# A minibinder against a bacterial SCP2 domain-containing protein

The target was an SCP2 domain-containing protein from Bacteria.

Target sequence: MTPDVIDTLITELGKSFKKGVFSAQATFYFQMGSHGATATVDGESSAFERGKTVESPDCTCQTSEEMFRKIWFEGYRPGLLDFIGGKIKTNNPLMLQQFLQAFGK

Starting minibinder: SEEEELVIRFMATLSEEQRRQIQELMLRSPAGREAMARFGYSLDPKDLAKALLMALSEEDKKELVEIAKEKLKELEENQ

Predicted structure:
């Protein structure tokens, strides 16, 4: 059985969290194809939950499952054209980049 | 040029908020900051398109042109 993207996210990305990148709590909702995950981070910790568990997340991000896997597990650094071309949709690209920084990306 | 005109037309299809997001992303690199400064940090589609074309590598310029063609074609097909 192949683990889905959310199970992999919960297992692997929590290991990479860098304290101090965030100074206050921030919430993220990631939609990856048909899957969704909610991340809650602050300066000390990160937590991931399957689905949308926060009604009004500070940042939302929509990508394909393929794009998400490239970024988080294959070392792909998203570029300006990925945002301009719509492969990564977000309401807060700077906050999303801060999230990537907190996980070593 | 024809490629520049395509990118200008594409930028003109975007909302001001979308163009502002592009500017913010450009400001994260030295080349993008220099280009935005040269065009006065303008969000006008013409100025933003020129700044993008100035800041991008030749390979990325080609990709931007292809994105513009695809997006403009999609808009024509939805009329």
């Amino acid at each position: 059985m192949t683990p889905d993207v959310i199970d992999t996210l919960i297992t692997e990305l929590g290991k990479s969290f860098k304290k101090g990148v965030f100074s206050a709590q921030a919430t993220f909702y990631f939609q990856m194809g048909s899957h969704g995950a909610t991340a809650t981070v602050d300066g000390e910790s990160s937590a991931f939950e399957r689905g949308k568990t926060v009604e009004s997340p500070d940042c939302t991000c929509q990508t394909s499952e393929e794009m998400f896997r490239k970024i988080w597990f294959e070392g792909y650094r998203p570029g300006l054209l990925d945002f301009i071309g719509g492969k990564i949709k977000t309401n807060n690209p700077l906050m999303l980049q801060q999230f990537l920084q907190a996980f070593g990306k | 040029s024809e490629e520049e005109e395509l990118v200008i037309r594409f930028m003109a299809t975007l909302s001001e908020e979308q163009r502002r997001q592009i500017q913010e992303l450009m400001l994260r690199s030295p080349a993008g900051r220099e280009a935005m400064a040269r065009f006065g940090y303008s969000l006008d589609p013409k100025d933003l398109a020129k700044a993008l074309l100035m800041a991008l590598s030749e390979e990325d310029k080609k990709e931007l042109v292809e994105i513009a063609k695809e997006k403009l074609k999609e808009l024509e097909e939805n009329q």

All structures here were computer models, and every effect on binding was predicted from their interfaces rather than measured.

## Binder helices 1, 2 and 5 and the loop at position 56

Round 1 changed phenylalanine 10 to methionine, glutamate 63 to alanine and isoleucine 67 to valine, and predicted binding fell. In the parent sequence, Phe10 of helix 1 rested on the target's Ile84, while Glu63 and Ile67 of helix 5 met its Leu81 and Gly85. The mutant could not be placed reliably. Each mutation removed bulk, which may have loosened the fit.

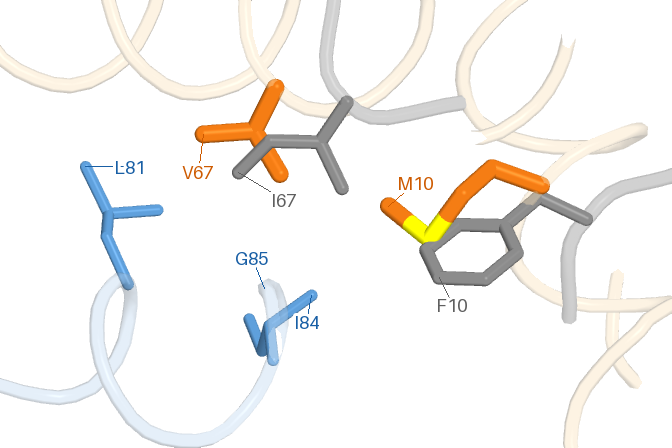
Isoleucine 67 to valine and phenylalanine 10 to methionine near the target's Leu81, Ile84 and Gly85, with old side chains gray, new ones orange and target residues blue. Throughout, dashed lines are the polar contacts of just the one model drawn; a bond that most other predictions lack is treated as absent in the text.

The round 2 mutant, with leucine 25 to valine, methionine 26 to arginine and arginine 28 to phenylalanine in helix 2, was expected to bind about as avidly as its parent. Val25 still reached the target's Leu80, Phe83 and Pro93, and Arg26 drew closer to Leu80. Position 28 exchanged contact with the target's Leu94 and a hydrogen bond to Gln97 for packing against Pro93 and Gln97. Gains and losses may have cancelled, and the parent stayed.

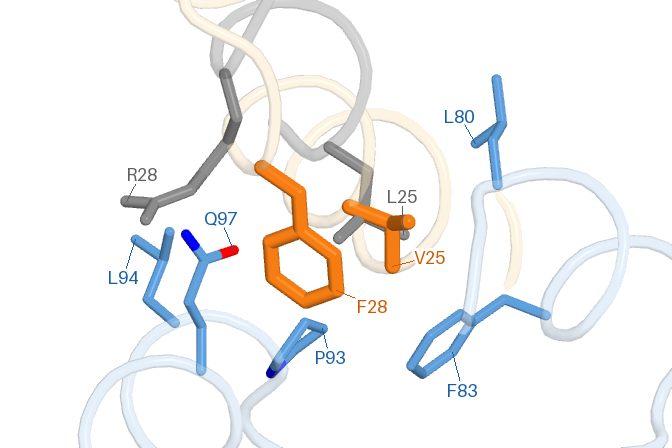
Leucine 25 to valine and arginine 28 to phenylalanine beside the target's Leu80, Phe83, Pro93, Leu94 and Gln97.

In round 3, a binder bearing glutamate 24 to arginine, leucine 25 to valine and leucine 64 to valine was predicted to stick less well than the parent. Glu24 had lain against the target's Leu94 and Leu64 against its Leu81, but no dependable complex emerged. Val25 had just been tolerated in other company, so the other mutations, or the combination, seemed likelier causes.

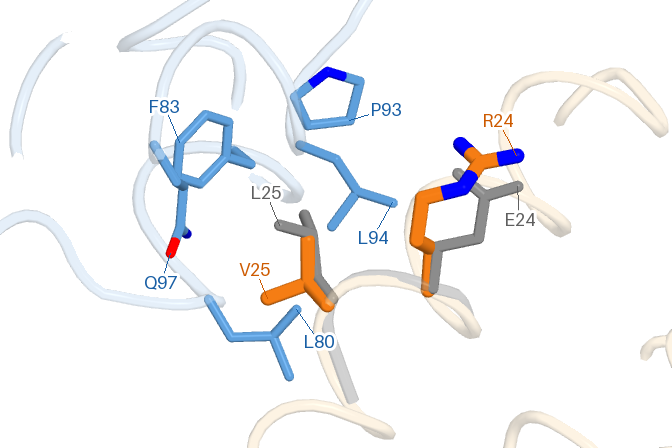
Leucine 25 to valine and glutamate 24 to arginine, laid onto the earlier design's pose near the target's Leu80, Phe83, Pro93 and Leu94.

Carrying leucine 56 to phenylalanine, the round 4 design was predicted to bind much like its parent. This loop position went from grazing the target's Leu80 and Leu81 to lying against both. An aromatic ring suits such nonpolar neighbours, but the added contact brought no evident benefit, and the mutation was not kept.

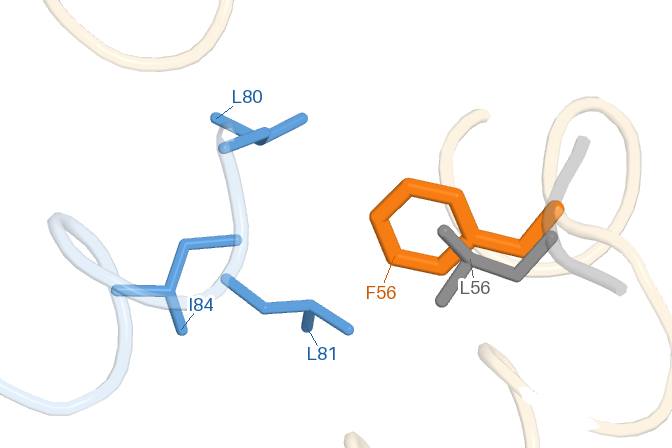
Leucine 56 to phenylalanine beside the target's Leu80, Leu81 and Ile84.

Round 5 combined glutamate 24 to threonine, arginine 28 to glutamine and leucine 64 to methionine, giving what the model judged a better binder. Thr24 stayed on the target's Leu94, now without a charge beside that nonpolar residue. The flexible Met64 reached the target's Ile84 as well as Leu81. Gln28 made no lasting contact, so the hydrogen bond to the target's Gln97 was apparently dispensable. This mutant became the parent sequence.

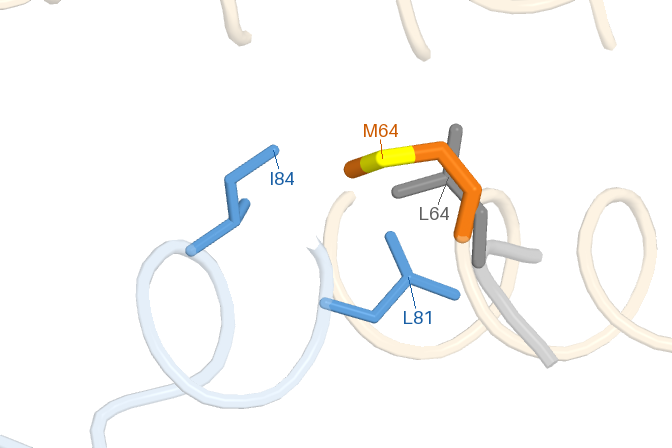
Leucine 64 to methionine next to the target's Leu81 and Ile84.

## Helix 4 and its neighbours around the target's Leu80 and Ile84

For leucine 52 to tryptophan, in round 6, computed binding was far lower. Leu52, in helix 4, had sat against the target's Leu80, and the mutant found no convincing binding position. Tryptophan is hydrophobic too, so its large, rigid ring was the probable difficulty, crowding either the interface or the binder's own helices.

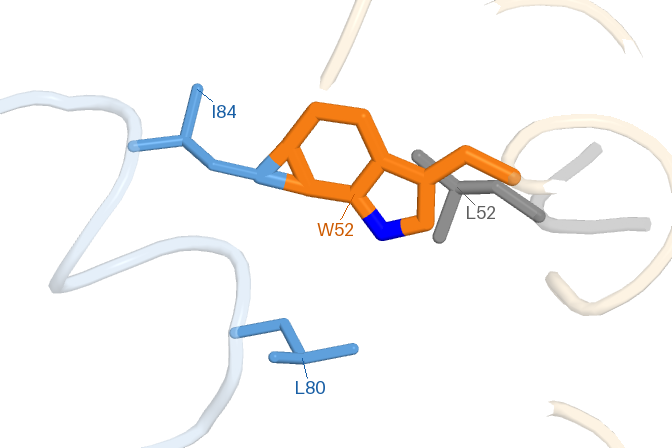
Leucine 52 to tryptophan near the target's Leu80 and Ile84.

The round 7 mutant, with isoleucine 22 to leucine, methionine 26 to phenylalanine and isoleucine 67 to threonine, was expected to bind much less avidly than the parent. Ile22 had met the target's Ile84, Met26 had brushed its Leu80, and Ile67 had covered its Leu81, Ile84 and Gly85. The mutant's placement was uncertain. A hydroxyl on that greasy surface could have been costly, as could the altered shapes in helix 2.

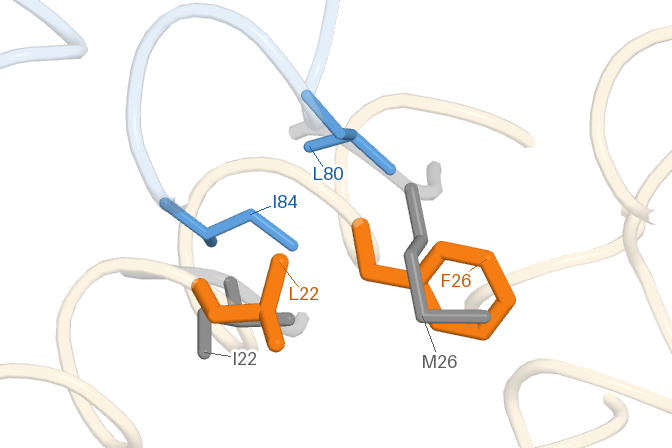
Isoleucine 22 to leucine and methionine 26 to phenylalanine by the target's Leu80 and Ile84.

In round 8, the binder bearing phenylalanine 10 to histidine, methionine 26 to asparagine and leucine 52 to phenylalanine was predicted to stick far worse than the parent. These positions had faced the target's Ile84 and Leu80, and the complex was no longer well defined. Both the added polarity and another ring at position 52 were plausible causes.

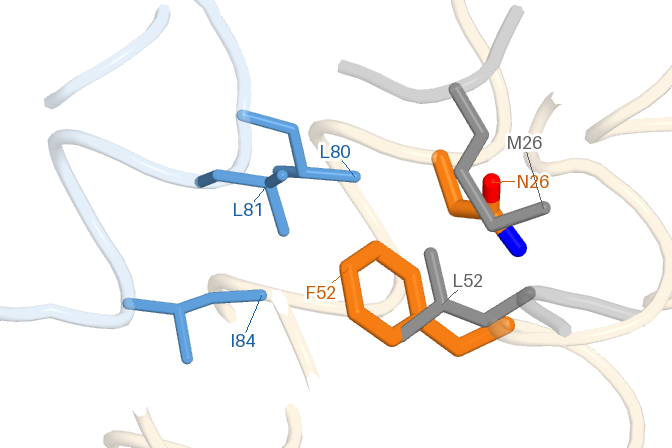
Leucine 52 to phenylalanine and methionine 26 to asparagine near the target's Leu80, Leu81 and Ile84.

Carrying leucine 25 to aspartate, leucine 52 to methionine and glutamate 63 to tryptophan, the round 9 design was a much weaker binder by prediction. It had no trustworthy pose. Leu25 had lain on the target's Leu80 and Phe83, where a carboxylate would lose water without gaining a partner. That made Asp25 a suspect, although position 52 by the target's Leu80 and position 63 by its Leu81 changed too.

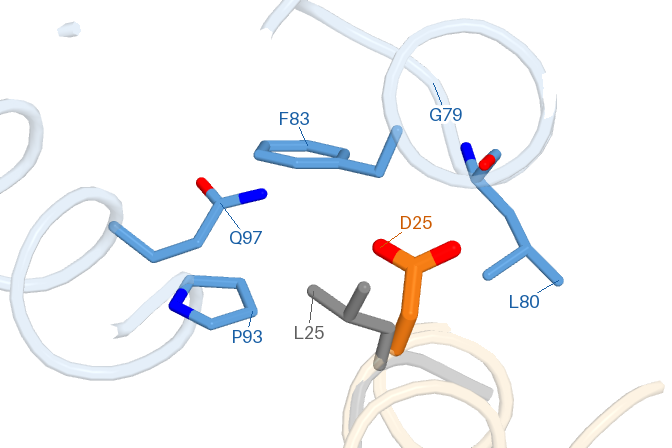
Leucine 25 to aspartate, laid onto the earlier design's pose near the target's Leu80, Phe83 and Pro93.

Round 10 brought leucine 52 to valine, glutamate 63 to isoleucine and isoleucine 67 to phenylalanine, and the model judged it a far poorer binder. The original residues had fitted around the target's Leu80, Leu81, Ile84 and Gly85, whereas the mutant could not be docked with confidence. All the replacements were nonpolar, which suggested that hydrophobicity could not substitute for shape. The round 5 design remained the parent.

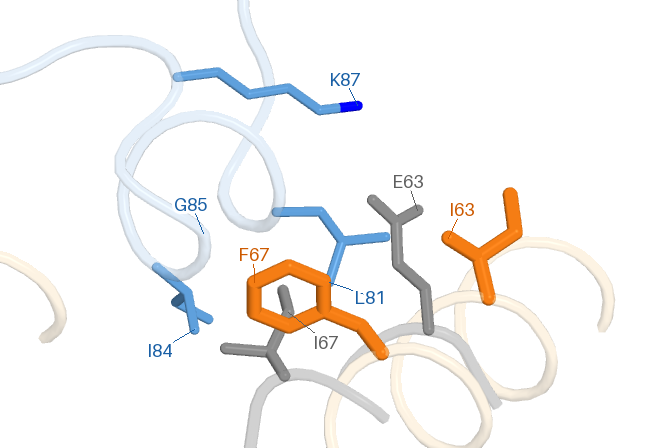
Isoleucine 67 to phenylalanine and glutamate 63 to isoleucine by the target's Leu81, Ile84, Gly85 and Lys87.

## Helices 2 and 5, from the target's Leu81 to Leu94

With threonine 24 to glutamate, methionine 64 to leucine and leucine 75 to lysine in round 11, predicted binding held steady. Glu24 only skimmed the target's Leu94, Leu64 kept its Leu81 but lost Ile84, and position 75 had no stable contact either way. Undoing two round 5 mutations thus cost little, hinting that Gln28 mattered, though the contacts did not show why and Lys75 clouded the comparison. The parent was retained.

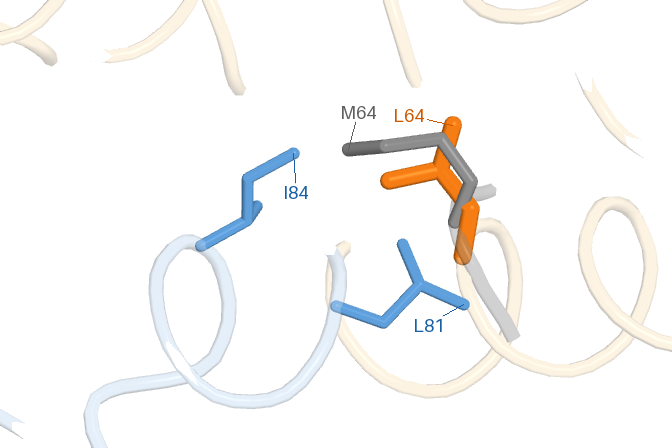
Methionine 64 to leucine beside the target's Leu81 and Ile84.

The round 12 mutant, with glutamine 18 to arginine, glutamine 21 to threonine and lysine 71 to asparagine, was expected to bind more avidly than the parent. Position 18 had been idle, but Arg18 hydrogen-bonded to the backbone of the target's Ile84, despite the like charge of the target's Lys89 nearby. Thr21 kept the contact with the target's Pro93 and added a hydrogen bond to the backbone of its Thr90. Asn71, like the lysine, was marginal.

The binder's Glu17 and Thr24 also gained contact with the target's Asn91 and Pro93, respectively. The backbone bonds, which demand a particular geometry, may have fixed helix 2 against the target's loop, though no mutation was tested alone. This became the parent sequence.

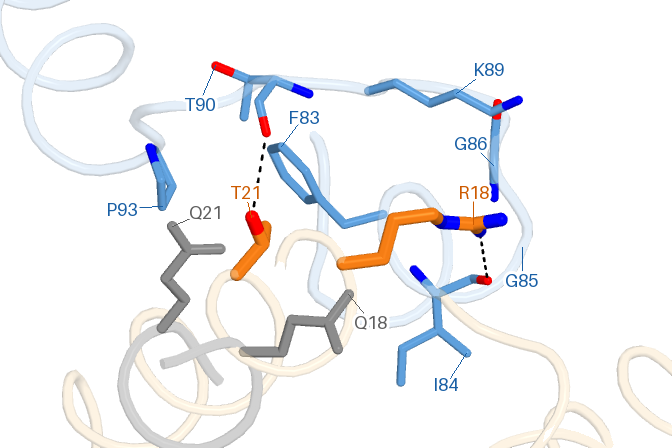
Glutamine 21 to threonine and glutamine 18 to arginine near the target's Phe83, Ile84, Lys89, Thr90 and Pro93.

In round 13, the binder bearing glutamate 17 to aspartate, leucine 25 to alanine and glutamate 63 to arginine was predicted to stick far less well. The shorter Asp17 lost the target's Asn91. Ala25 no longer reached its Phe83 or Pro93 and scarcely met Leu80. Arg63 stayed on the target's Leu81, but the binder's Phe10 came off Ile84. The vacated space at position 25 probably contributed.

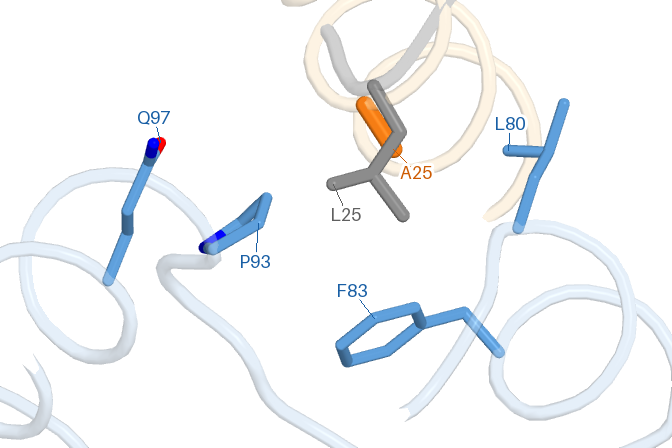
Leucine 25 to alanine facing the target's Leu80, Phe83, Pro93 and Gln97.

Carrying only aspartate 60 to threonine, the round 14 design was predicted to be a much stronger binder. Both side chains, in helix 5, lay against the target's Leu81, but threonine offered a methyl group in place of a charge, presumably making burial cheaper. The binder also seemed to resettle: Arg18 gained packing with the target's Lys89 and Thr21 with its Phe83, while Met64 left its Leu81. The mutation was carried forward.

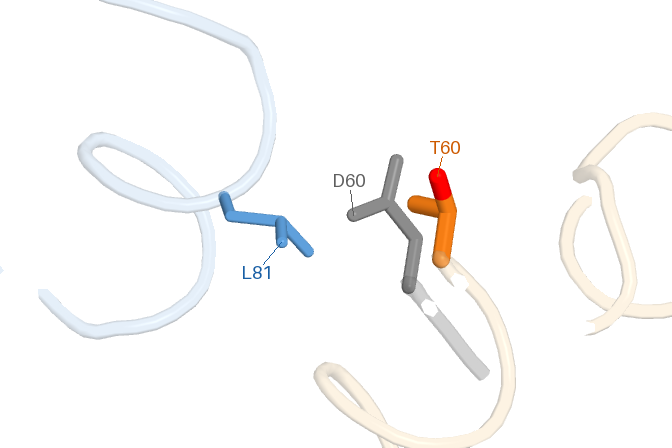
Aspartate 60 to threonine against the target's Leu81.

Round 15 introduced arginine 18 to glutamate, threonine 21 to phenylalanine and threonine 24 to tyrosine, and the model judged it a much worse binder, with no reliable pose. Glutamate might have complemented the target's Lys89, but neither it nor phenylalanine could donate the side-chain hydrogen bonds to the target's Ile84 and Thr90 backbone. Aromatic rings may also have been too large where the threonines had nestled against its Pro93.

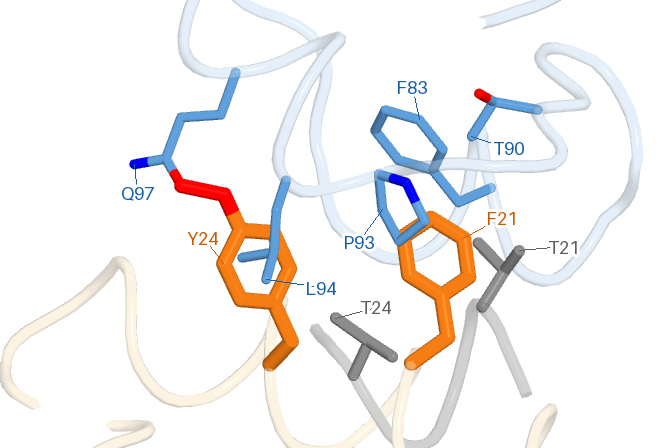
Threonine 21 to phenylalanine and threonine 24 to tyrosine by the target's Phe83, Thr90, Pro93 and Leu94.

## The target's Leu80 to Ile84 patch and its rim

For leucine 52 to methionine, in round 16, computed binding was essentially unchanged. Either residue rested on the target's Ile84, and the binder's Ile67 picked up contact with its Gly85. A flexible chain of similar size evidently fitted where tryptophan had not, which also made Met52 an unlikely cause of the round 9 loss. The parent kept its leucine.

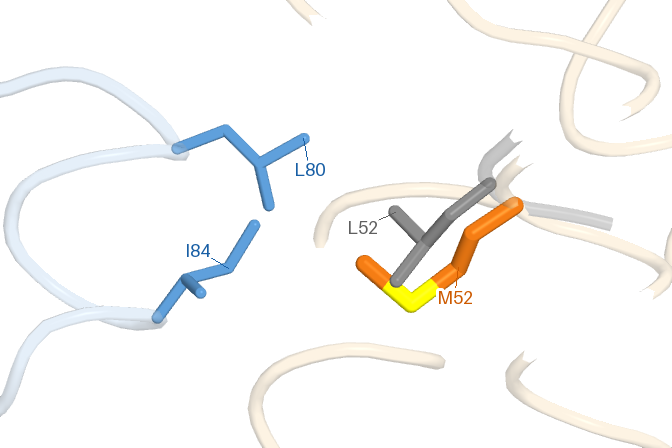
Leucine 52 to methionine near the target's Leu80 and Ile84.

The round 17 mutant, with glutamate 17 to arginine, glutamate 63 to arginine and methionine 64 to glutamate, was expected to bind far less avidly than the parent. The original residues had contacted the target's Asn91, Leu81 and Ile84, respectively, and the new complex was poorly determined. Glu64 put a charge where methionine had covered a nonpolar side chain, though either charge reversal might also have hurt.

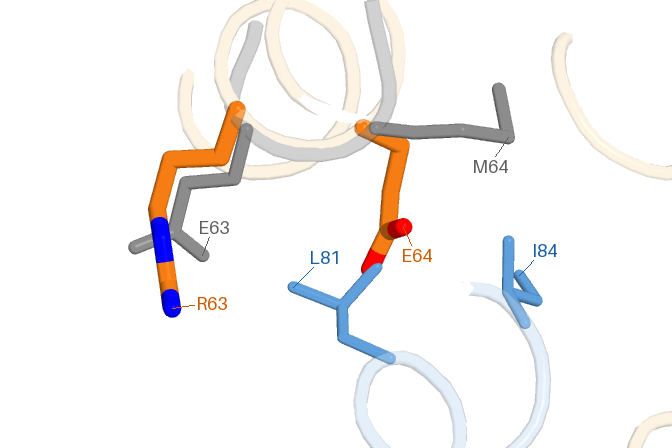
Methionine 64 to glutamate and glutamate 63 to arginine, laid onto the earlier design's pose by the target's Leu81 and Ile84.

In round 18, the binder bearing isoleucine 22 to valine, leucine 25 to glutamate and glutamate 63 to lysine was predicted to stick much worse. Val22 and Lys63 still met the target's Ile84 and Leu81, and the binder's Met26 gained its Leu80. Glu25 lost the target's Pro93 but hydrogen-bonded to its Gln97. That bond probably could not repay the cost of holding a charge against the target's Leu80 and Phe83.

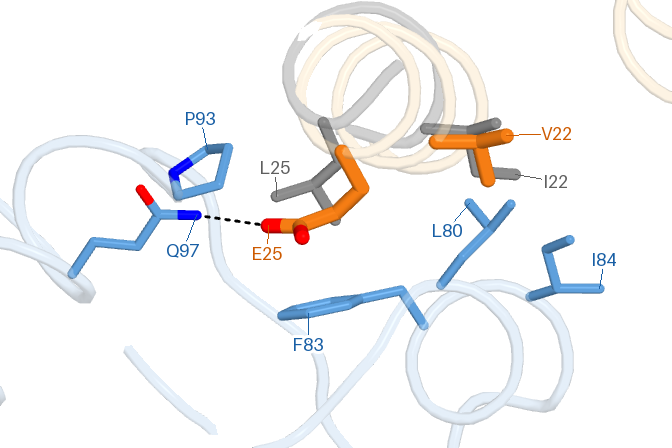
Leucine 25 to glutamate and isoleucine 22 to valine among the target's Leu80, Phe83, Ile84, Pro93 and Gln97.

Carrying phenylalanine 10 to asparagine, glutamate 17 to glutamine and threonine 60 to aspartate, the round 19 design was predicted to be a weaker binder. Gln17 kept the target's Asn91, but Asn10 nearly lost its Ile84, and Asp60 returned a charge to its Leu81. The binder's Arg18 stopped packing against the target's Lys89, while Met26 and Leu52 gained its Leu80 and Met64 regained Leu81. The decline was consistent with undoing round 14, although losing Phe10 may have contributed.

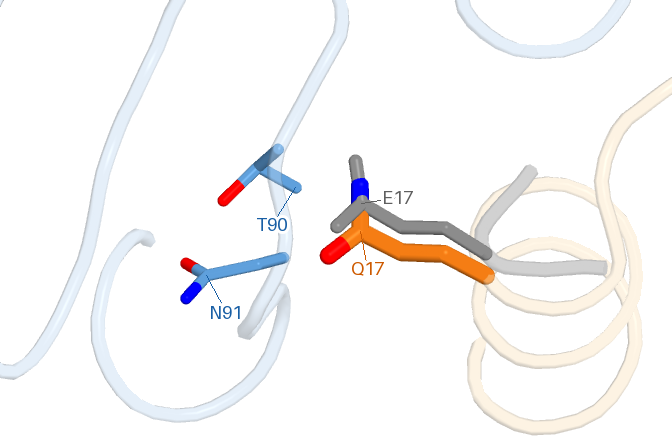
Glutamate 17 to glutamine beside the target's Thr90 and Asn91.

## The whole interface

The best design was the round 14 mutant, which had a confidently modelled interface and was predicted to bind far better than the starting sequence. It carried Arg18, Thr21, Thr24, Gln28, Thr60, Met64 and Asn71.

Final sequence: SEEEELVIRFMATLSEERRRTIQTLMLQSPAGREAMARFGYSLDPKDLAKALLMALSEETKKEMVEIAKENLKELEENQ

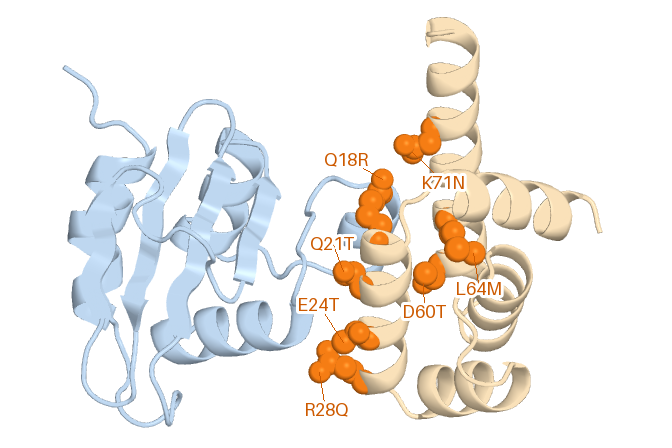
The final complex, with the target pale blue, the binder pale orange and side chains that differ from the start as orange spheres.

The predictions favored a close nonpolar fit over the target's Leu80, Leu81, Phe83, Ile84 and Pro93. On the binder, that meant Phe10, Ile22, leucine or methionine at 52, and methionine or leucine at 64 around the target's Ile84, with Ile67 on its Leu81 and Leu25 spanning its Leu80, Phe83 and Pro93. The clearest individual preference was for threonine over aspartate at position 60, beside the target's Leu81.

At the edge, they favored the combination of Arg18 and Thr21, hydrogen-bonding to the target's backbone at Ile84 and Thr90, with binder Glu17 against its Asn91 and Thr24 against its Pro93 and Leu94. Binder Glu63 also seemed worth keeping, since every design that replaced it fared worse, though always alongside other mutations.

The predictions argued against tryptophan at binder position 52. Less certainly, because these came in combinations, they disfavored alanine or an acid at 25, an acid at 64, aromatic rings at 21 and 24, and replacing Phe10 or Ile67. Extra contact alone did not ensure better predicted binding; the favored side chains matched the target's surface in both size and polarity.